# Minibinder against a GIY-YIG nuclease family protein from Bacteroidota

Target sequence: MHYVYILFSQKLNKFYIGYTADLNQRIEYHQMALKGKFTAAANDWEVYITIECSSKKHALAIERYIKHMKSKKYIQNLKQFPEMKEKLLLRY

Starting minibinder: DYLDDLKEVLEKAEQYIDRNKKELKEIKGDGEKAKELRKLYRKAIDGLEAYYQLLKNRYDQQNEELDEEKEAIAEALMEQVYEAMDEITELKQ

Co-folded model of the target and the binder:
Amino acid sequence: MHYVYILFSQKLNKFYIGYTADLNQRIEYHQMALKGKFTAAANDWEVYITIECSSKKHALAIERYIKHMKSKKYIQNLKQFPEMKEKLLLRY
Amino acid sequence: DYLDDLKEVLEKAEQYIDRNKKELKEIKGDGEKAKELRKLYRKAIDGLEAYYQLLKNRYDQQNEELDEEKEAIAEALMEQVYEAMDEITELKQ
């Protein structure tokens, strides 16, 4: 399985978007790295959305799309409206 | 508290280093897959150890100042770790 994951920090009001084939391990590592940053460190990063994809190619395309949108509102809507996630998965 | 968080980060990084070293030792055989897996684990461990040392120097100095140069180095080291981890997962499947 292949995952696009989005983390959110309320303290920073920021999203982080990534890809992984091993969701639990990657989230663990990334939360550690974000807590120990030399700039804009925060210890409140939590999983916001995960998107399960059947192929690496599709997951990377979705990751790239969400990153290039640069839209907090779009990401918030993905969580609120499951049909948007389904539509996104069908597009790629 | 940032320094308390940094201490926790050092503990986690140490755990990850130990975990990866243990998994590296468990890889058996002389085939190309086993050789590639060992190479990838070494790459992940090297990245994590360099990352650990960078943060340990910061913790030992009790340094909380913002540091863009060290941030870029830390990001590159963890990117190396993530790439190796993804390749390990793909090779094992």

None of the binders on this page has been made or tested; the structures are computer models, and every effect on binding is a prediction.

## Helix 1 and the far end of helix 3

The first mutant carries two swaps on the binder's helix 1, L6→N and N20→D. In the starting design, L6 only grazes the target's G36, while N20 hydrogen-bonds to the target's Y29. With L6→N and N20→D, the binder is predicted to bind the target less tightly, so the starting design stays the reference. D20 keeps the bond to Y29, but N6 has no steady contact. Polar asparagine may simply suit that spot less well than leucine.

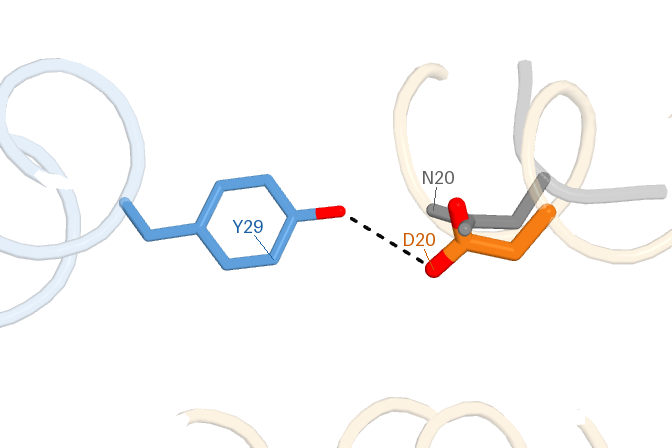
N20→D beside the target's Y29, with the old side chain in gray, the new one in orange and the target's residues in blue. The close-ups each come from a single predicted structure, whose polar contacts are dashed; the discussion ignores those that don't recur across predictions.

The next mutant combines E8→W on helix 1 with E90→D near the end of helix 3. E8 forms a salt bridge with the target's K35, and E90 forms one with K56 while also packing against it. The binder with E8→W and E90→D should, by prediction, bind the target less avidly than the best design so far, which is kept. W8 lies against the target's M32 and K35, and D90 still pairs with K56 but no longer packs there. A likely factor is that neutral tryptophan cannot replace the charge pairing with K35.

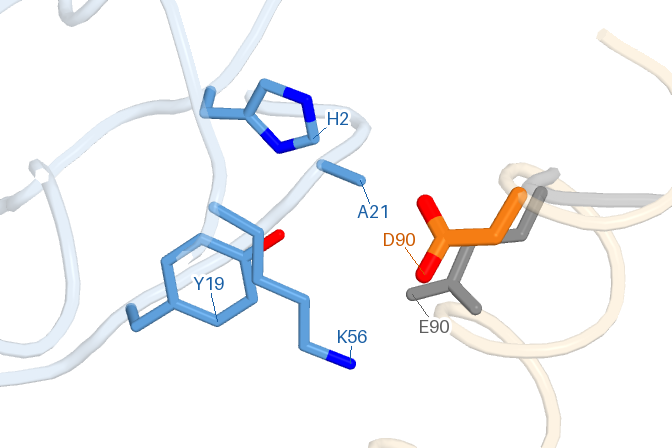
E90→D near the target's H2, Y19, A21 and K56.

## Helices 2 and 3 around F38

Here the swaps are R58→V on helix 2 and K70→L on helix 3. Both original side chains pack on the target's F38. Once the R58→V, K70→L variant is considered, binding is expected to decrease greatly relative to the best design so far, and neither swap is kept. The model gives no reliable placement for this mutant, so its new contacts can't be read. Valine is much smaller than arginine, which may leave F38 less well covered.

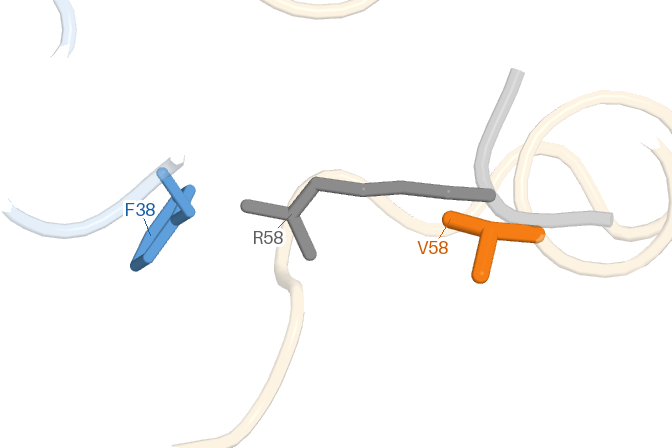
R58→V close to the target's F38.

Four swaps come together next: Q15→S, Y16→L, L48→F and E71→D. Q15 has no steady contact. Y16 hydrogen-bonds to the target's E28, through both its side chain and its backbone, and packs on E28, Y29 and M32. L48 packs on Y29. E71 forms a salt bridge with K37, packs on it, and hydrogen-bonds to the backbone of F38. With these four swaps, the binder is predicted to bind the target more tightly, and all four are carried forward.

L16 now touches only Y29, but F48 reaches both Y29 and M32. D71 keeps its salt bridge and hydrogen bond and packs on F38 and T39, while the binder's K12 gains a salt bridge with E28. The larger aromatic at 48 may help by covering more nonpolar surface, though the four swaps can't be credited separately.

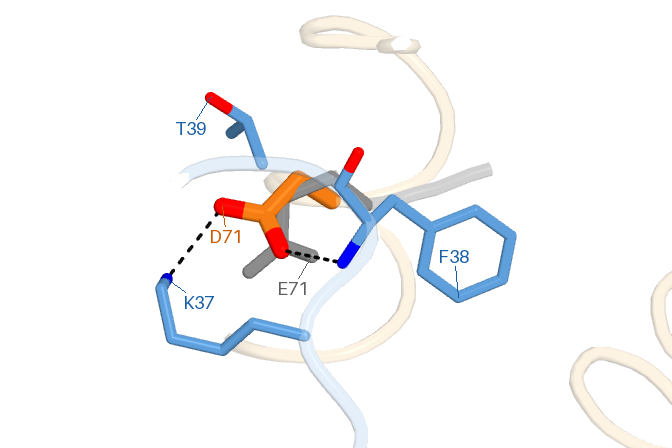
E71→D beside the target's K37, F38 and T39.

The following mutant has Y51→V on helix 2 and A74→Y on helix 3. Y51 packs on the target's M32, and A74 on F38. The binder with Y51→V and A74→Y should, by prediction, bind the target less avidly than the best design so far, which remains in place. Y74 gains plenty: it packs on A33, G36, K37 and F38 and hydrogen-bonds to the backbone of A33. V51, however, has no steady contact, and D5 loses its contacts with N43. Valine is probably too small to replace the aromatic ring at 51.

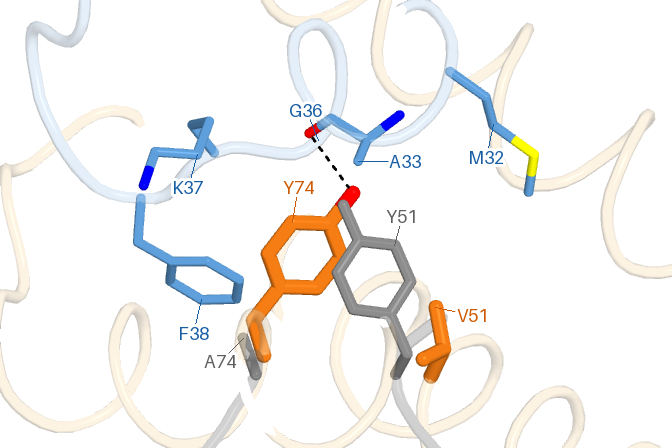
A74→Y and Y51→V around the target's M32, A33, G36, K37 and F38.

## Helix 1 and the K37–T39 loop

Y2→F and L16→A both fall on helix 1. Y2 hydrogen-bonds to the backbone of the target's K37 and packs on A41; L16 packs on Y29. Once the Y2→F, L16→A variant is considered, binding is expected to decrease relative to the best design so far, and both swaps are dropped. F2 has no steady contact, A16 still touches Y29, and K12 loses its salt bridge with E28. Phenylalanine lacks the hydroxyl that tyrosine uses for its hydrogen bond, a plausible part of the loss.

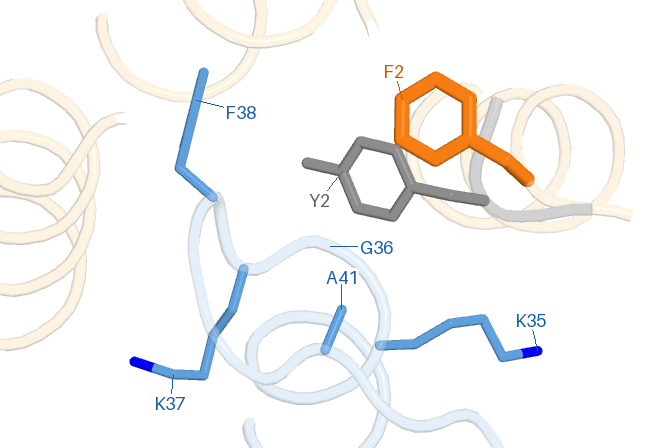
Y2→F near the target's K35, G36, K37, F38 and A41.

Two charged positions change in the next mutant, R19→H on helix 1 and D71→S on helix 3. R19 forms a salt bridge with the target's E28. D71 forms one with K37, hydrogen-bonds to the backbone of F38, and packs on F38 and T39. With R19→H and D71→S, the binder is predicted to bind the target much less tightly, so R19 and D71 stay. No trustworthy pose emerges to show new contacts. Serine carries no charge to pair with K37, and histidine is a weaker positive partner than arginine.

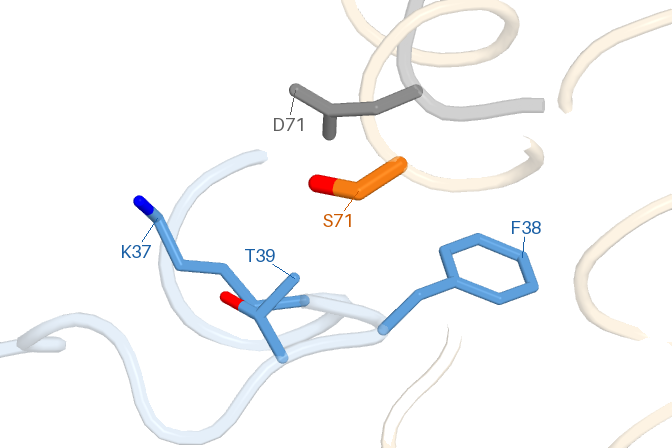
D71→S beside the target's K37, F38 and T39.

D5→Q, L16→I, D67→Y and D86→L are made together. D5 packs on the target's K35 and N43 and hydrogen-bonds to N43; L16 packs on Y29. D67, in the loop before helix 3, packs on F38 and pairs with it backbone to backbone. D86 hydrogen-bonds to T20 and to the backbone of A21, and forms a salt bridge with R26. The binder with these four swaps should, by prediction, bind the target far less avidly than the best design so far, which is unchanged. The modelled pose is too uncertain to read. Three negative charges disappear at once, and leucine at 86 cannot pair with R26.

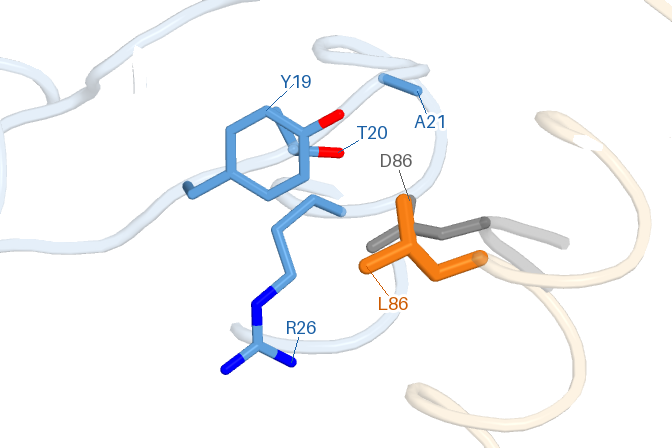
D86→L near the target's Y19, T20, A21 and R26.

Y2→F returns, this time with L66→W in the binder's loop. Y2 still bonds to the backbone of K37 and packs on A41, while L66 packs on T39. Once the Y2→F, L66→W variant is considered, binding is expected to decrease greatly relative to the best design so far, and neither swap is taken up. Again the model cannot place the binder reliably. Tryptophan is much bulkier than leucine and may crowd the loop.

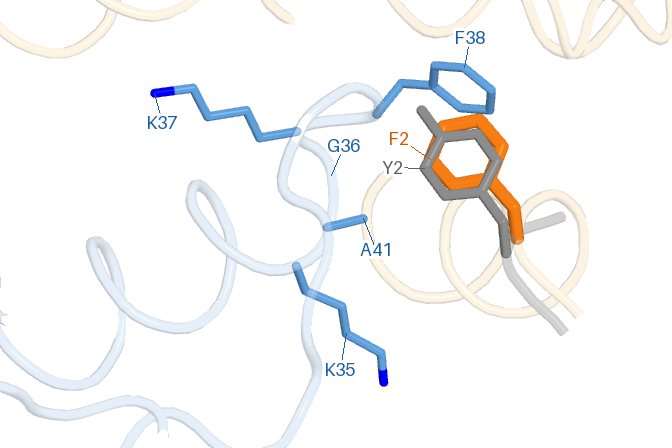
Y2→F, here paired with L66→W, near the target's K35, G36, K37, F38 and A41.

## The E28–H30 face

Another four-swap mutant has K12→A, R19→A, L55→Y and E79→K. K12 and R19 both form salt bridges with the target's E28, and K12 also packs on E28 and M32. L55 packs on F38, and E79 makes only slight contact with the target's Y16. With these four swaps, the binder is predicted to bind the target much less tightly, so none is adopted. There is no dependable pose to inspect. Alanine removes both positive charges facing E28, which may account for part of the drop.

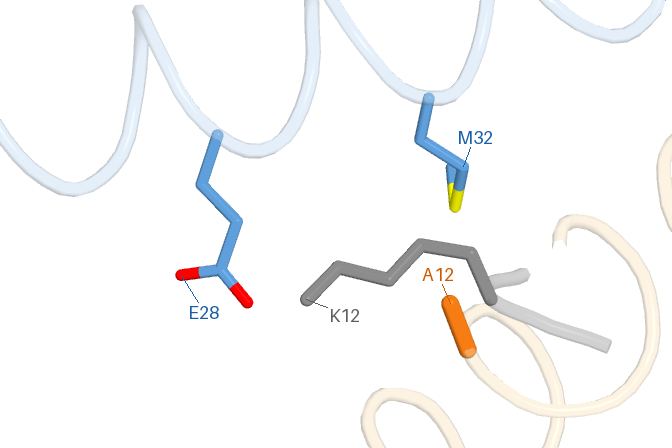
K12→A beside the target's E28 and M32.

L16→R now joins a second appearance of E90→D. L16 packs on the target's Y29; E90 packs on K56 and forms a salt bridge with it. The binder with L16→R and E90→D should, by prediction, bind the target far less avidly than the best design so far, which still stands. R16 forms a salt bridge with E28 but no longer packs on Y29, and D90 keeps only the charge pairing. Elsewhere, D5 loses N43 and Y2 loses A41. The new charge pair seems a poor exchange for nonpolar contact with Y29.

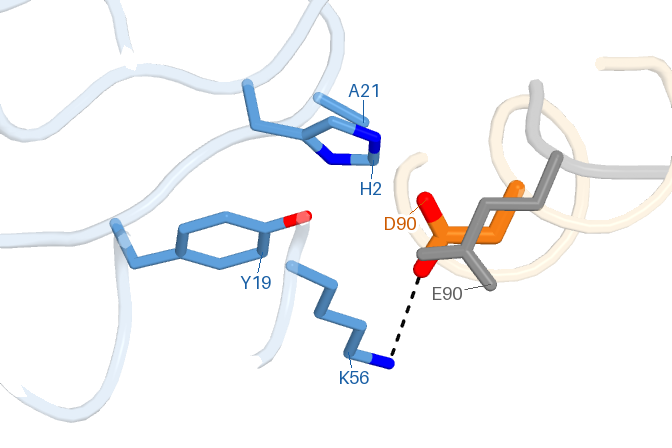
E90→D, here paired with L16→R, near the target's H2, Y19, A21 and K56.

The next mutant pairs Y2→F with Y82→V on helix 3. Y2 has the same contacts as before. Y82 packs on the target's R26, Y29 and H30, hydrogen-bonds to H30, and makes a backbone hydrogen bond to R26. Once the Y2→F, Y82→V variant is considered, binding is expected to decrease greatly relative to the best design so far, and both tyrosines are retained. The pose is not reliable enough to show what replaces them. Valine has neither the aromatic ring nor the hydroxyl of Y82.

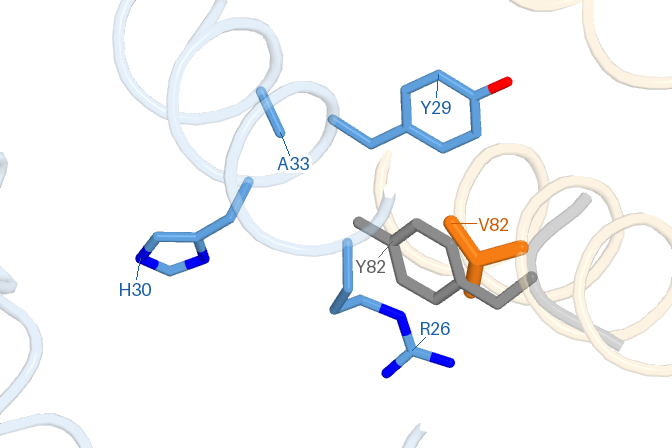
Y82→V among the target's R26, Y29, H30 and A33.

## From the loop to the M32–A33 patch

R58→E and L66→F come next. R58 packs on the target's F38, and L66 on T39. With R58→E and L66→F, the binder is predicted to bind the target much less tightly, so both swaps are set aside. F66 still packs on T39, but E58 has no steady contact. Y2 moves onto F38, giving up K37 and A41. Losing arginine's cover over F38 fits the fall, though the contacts may not explain its full size.

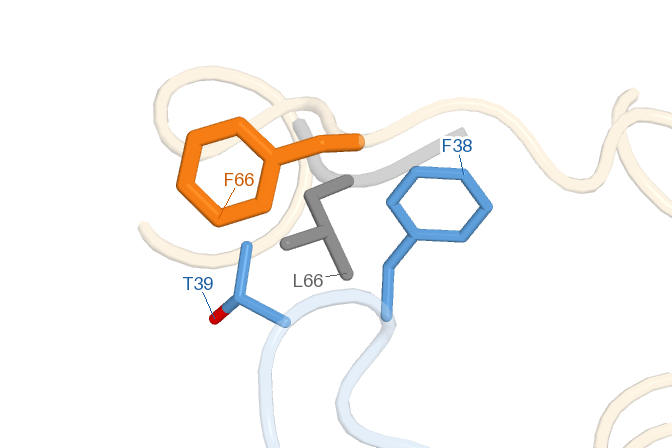
L66→F near the target's F38 and T39, with the old binder laid onto the new pose.

Helix 2 then takes Y51→F and L55→V. Y51 packs on the target's M32 and L55 on F38. The binder with Y51→F and L55→V should, by prediction, bind the target more avidly than the previous best, and both swaps are carried forward. F51 packs on M32 and A33, while V55 only skims F38. R58 gains a hydrogen bond to the backbone of F38, and L6 now packs on G36. Without its hydroxyl, the ring at 51 may better suit this nonpolar patch, but the pair was not separated.

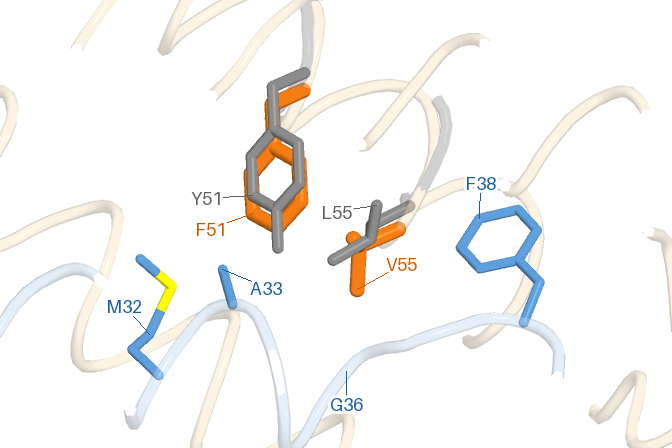
Y51→F and L55→V around the target's M32, A33, G36 and F38.

On helix 3, the next mutant has D71→I and M85→L. D71 forms a salt bridge with the target's K37, hydrogen-bonds to the backbone of F38, and packs on K37, F38 and T39; M85 packs on Q25. Once the D71→I, M85→L variant is considered, binding is expected to decrease greatly relative to the best design so far, which is kept. The model offers no clear pose. Isoleucine can neither pair with K37 nor form the hydrogen bond through its side chain.

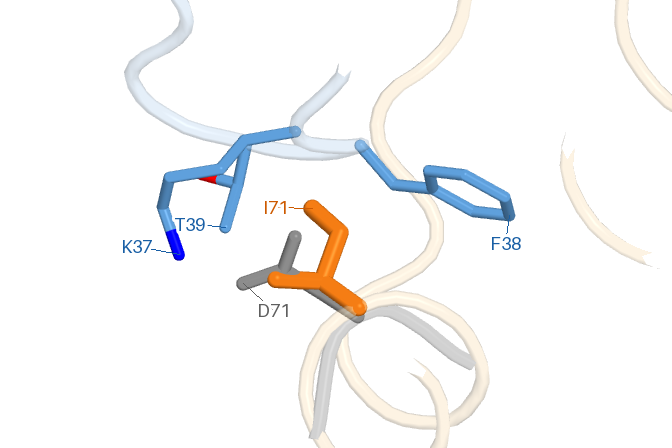
D71→I beside the target's K37, F38 and T39, with the variant laid onto the earlier design's pose.

Helix 1 changes again with E8→D and L16→Y. E8 forms a salt bridge with the target's K35, and L16 packs on E28 and Y29. With E8→D and L16→Y, the binder is predicted to bind the target more tightly, and both swaps are carried forward. D8 keeps the salt bridge and also packs on K35. Y16 packs on Y29 and M32, while K12 loses E28 and ends up near the like-charged K35. The tyrosine's larger aromatic surface may outweigh that cost, though E8→D could contribute too.

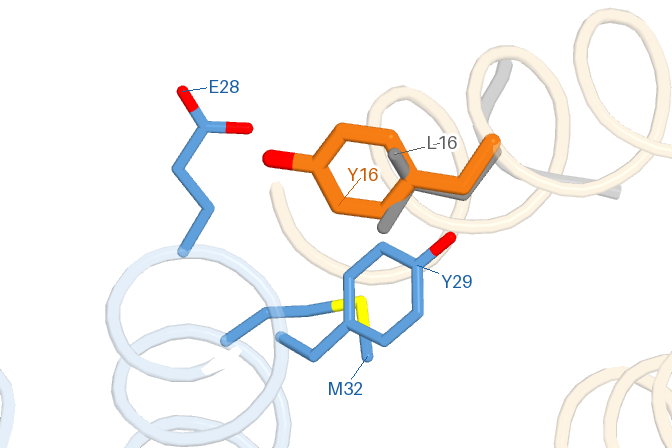
L16→Y near the target's E28, Y29 and M32.

The next mutant has R19→Q, F51→R, V55→T and E68→K. R19 forms a salt bridge with the target's E28, and F51 packs on M32 and A33. V55 and E68 make only marginal contact, with F38 and T39 respectively. The binder with these four swaps should, by prediction, bind the target far less avidly than the best design so far, and none is kept. No confident placement is available. Arginine at 51 would set a charge against a nonpolar patch, a likely problem.

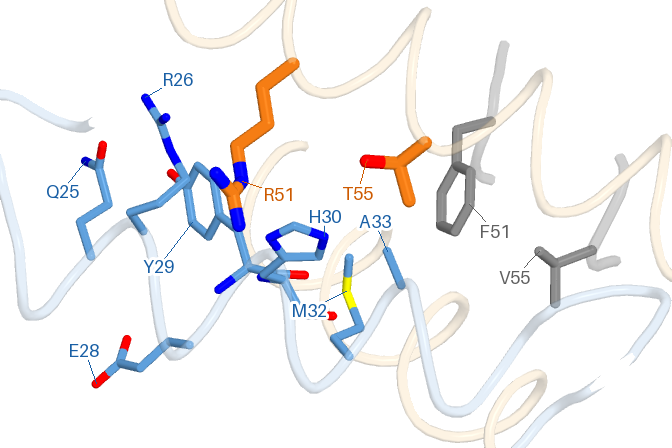
F51→R and V55→T near the target's Q25, R26, E28, Y29, H30, M32 and A33, with the variant laid onto the earlier design's pose.

The best design overall is therefore the one that took up E8→D and L16→Y. It differs from the start by E8→D, Q15→S, L48→F, Y51→F, L55→V and E71→D, with position 16 back to tyrosine, and is predicted to bind far better than the start.

Final minibinder: DYLDDLKDVLEKAESYIDRNKKELKEIKGDGEKAKELRKLYRKAIDGFEAFYQLVKNRYDQQNEELDEEKDAIAEALMEQVYEAMDEITELKQ

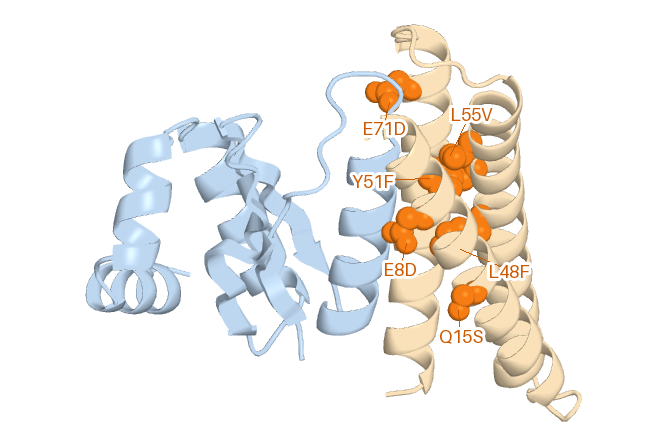
The whole final complex, with the target in pale blue, the binder in pale orange and the side chains that differ from the start as orange spheres.

## What this target wants from a binder

The predictions favor acids facing the target's basic residues: D8 toward K35, D71 toward K37, D86 toward R26 and E90 toward K56. At 71, both uncharged replacements came with large predicted losses. R19, opposite the target's E28, is best left as arginine; histidine, alanine and glutamine all appeared in much weaker mutants, though never alone.

Around Y29, M32 and A33, the predictions favor aromatic side chains at 16, 48, 51 and 82. Position 16 also accepted leucine in one improved mutant, while valine and arginine at 51 both went with losses. Y2 should keep its hydroxyl: all three mutants with phenylalanine there were predicted to be weaker. Near F38 and T39, R58 and L66 are best kept, and a small side chain at 55 is tolerated.

What to avoid is removing charge partners, placing a charge against the M32–A33 patch, or counting new contacts as a gain in themselves. Since every mutant combined swaps, these are leanings rather than proven single effects.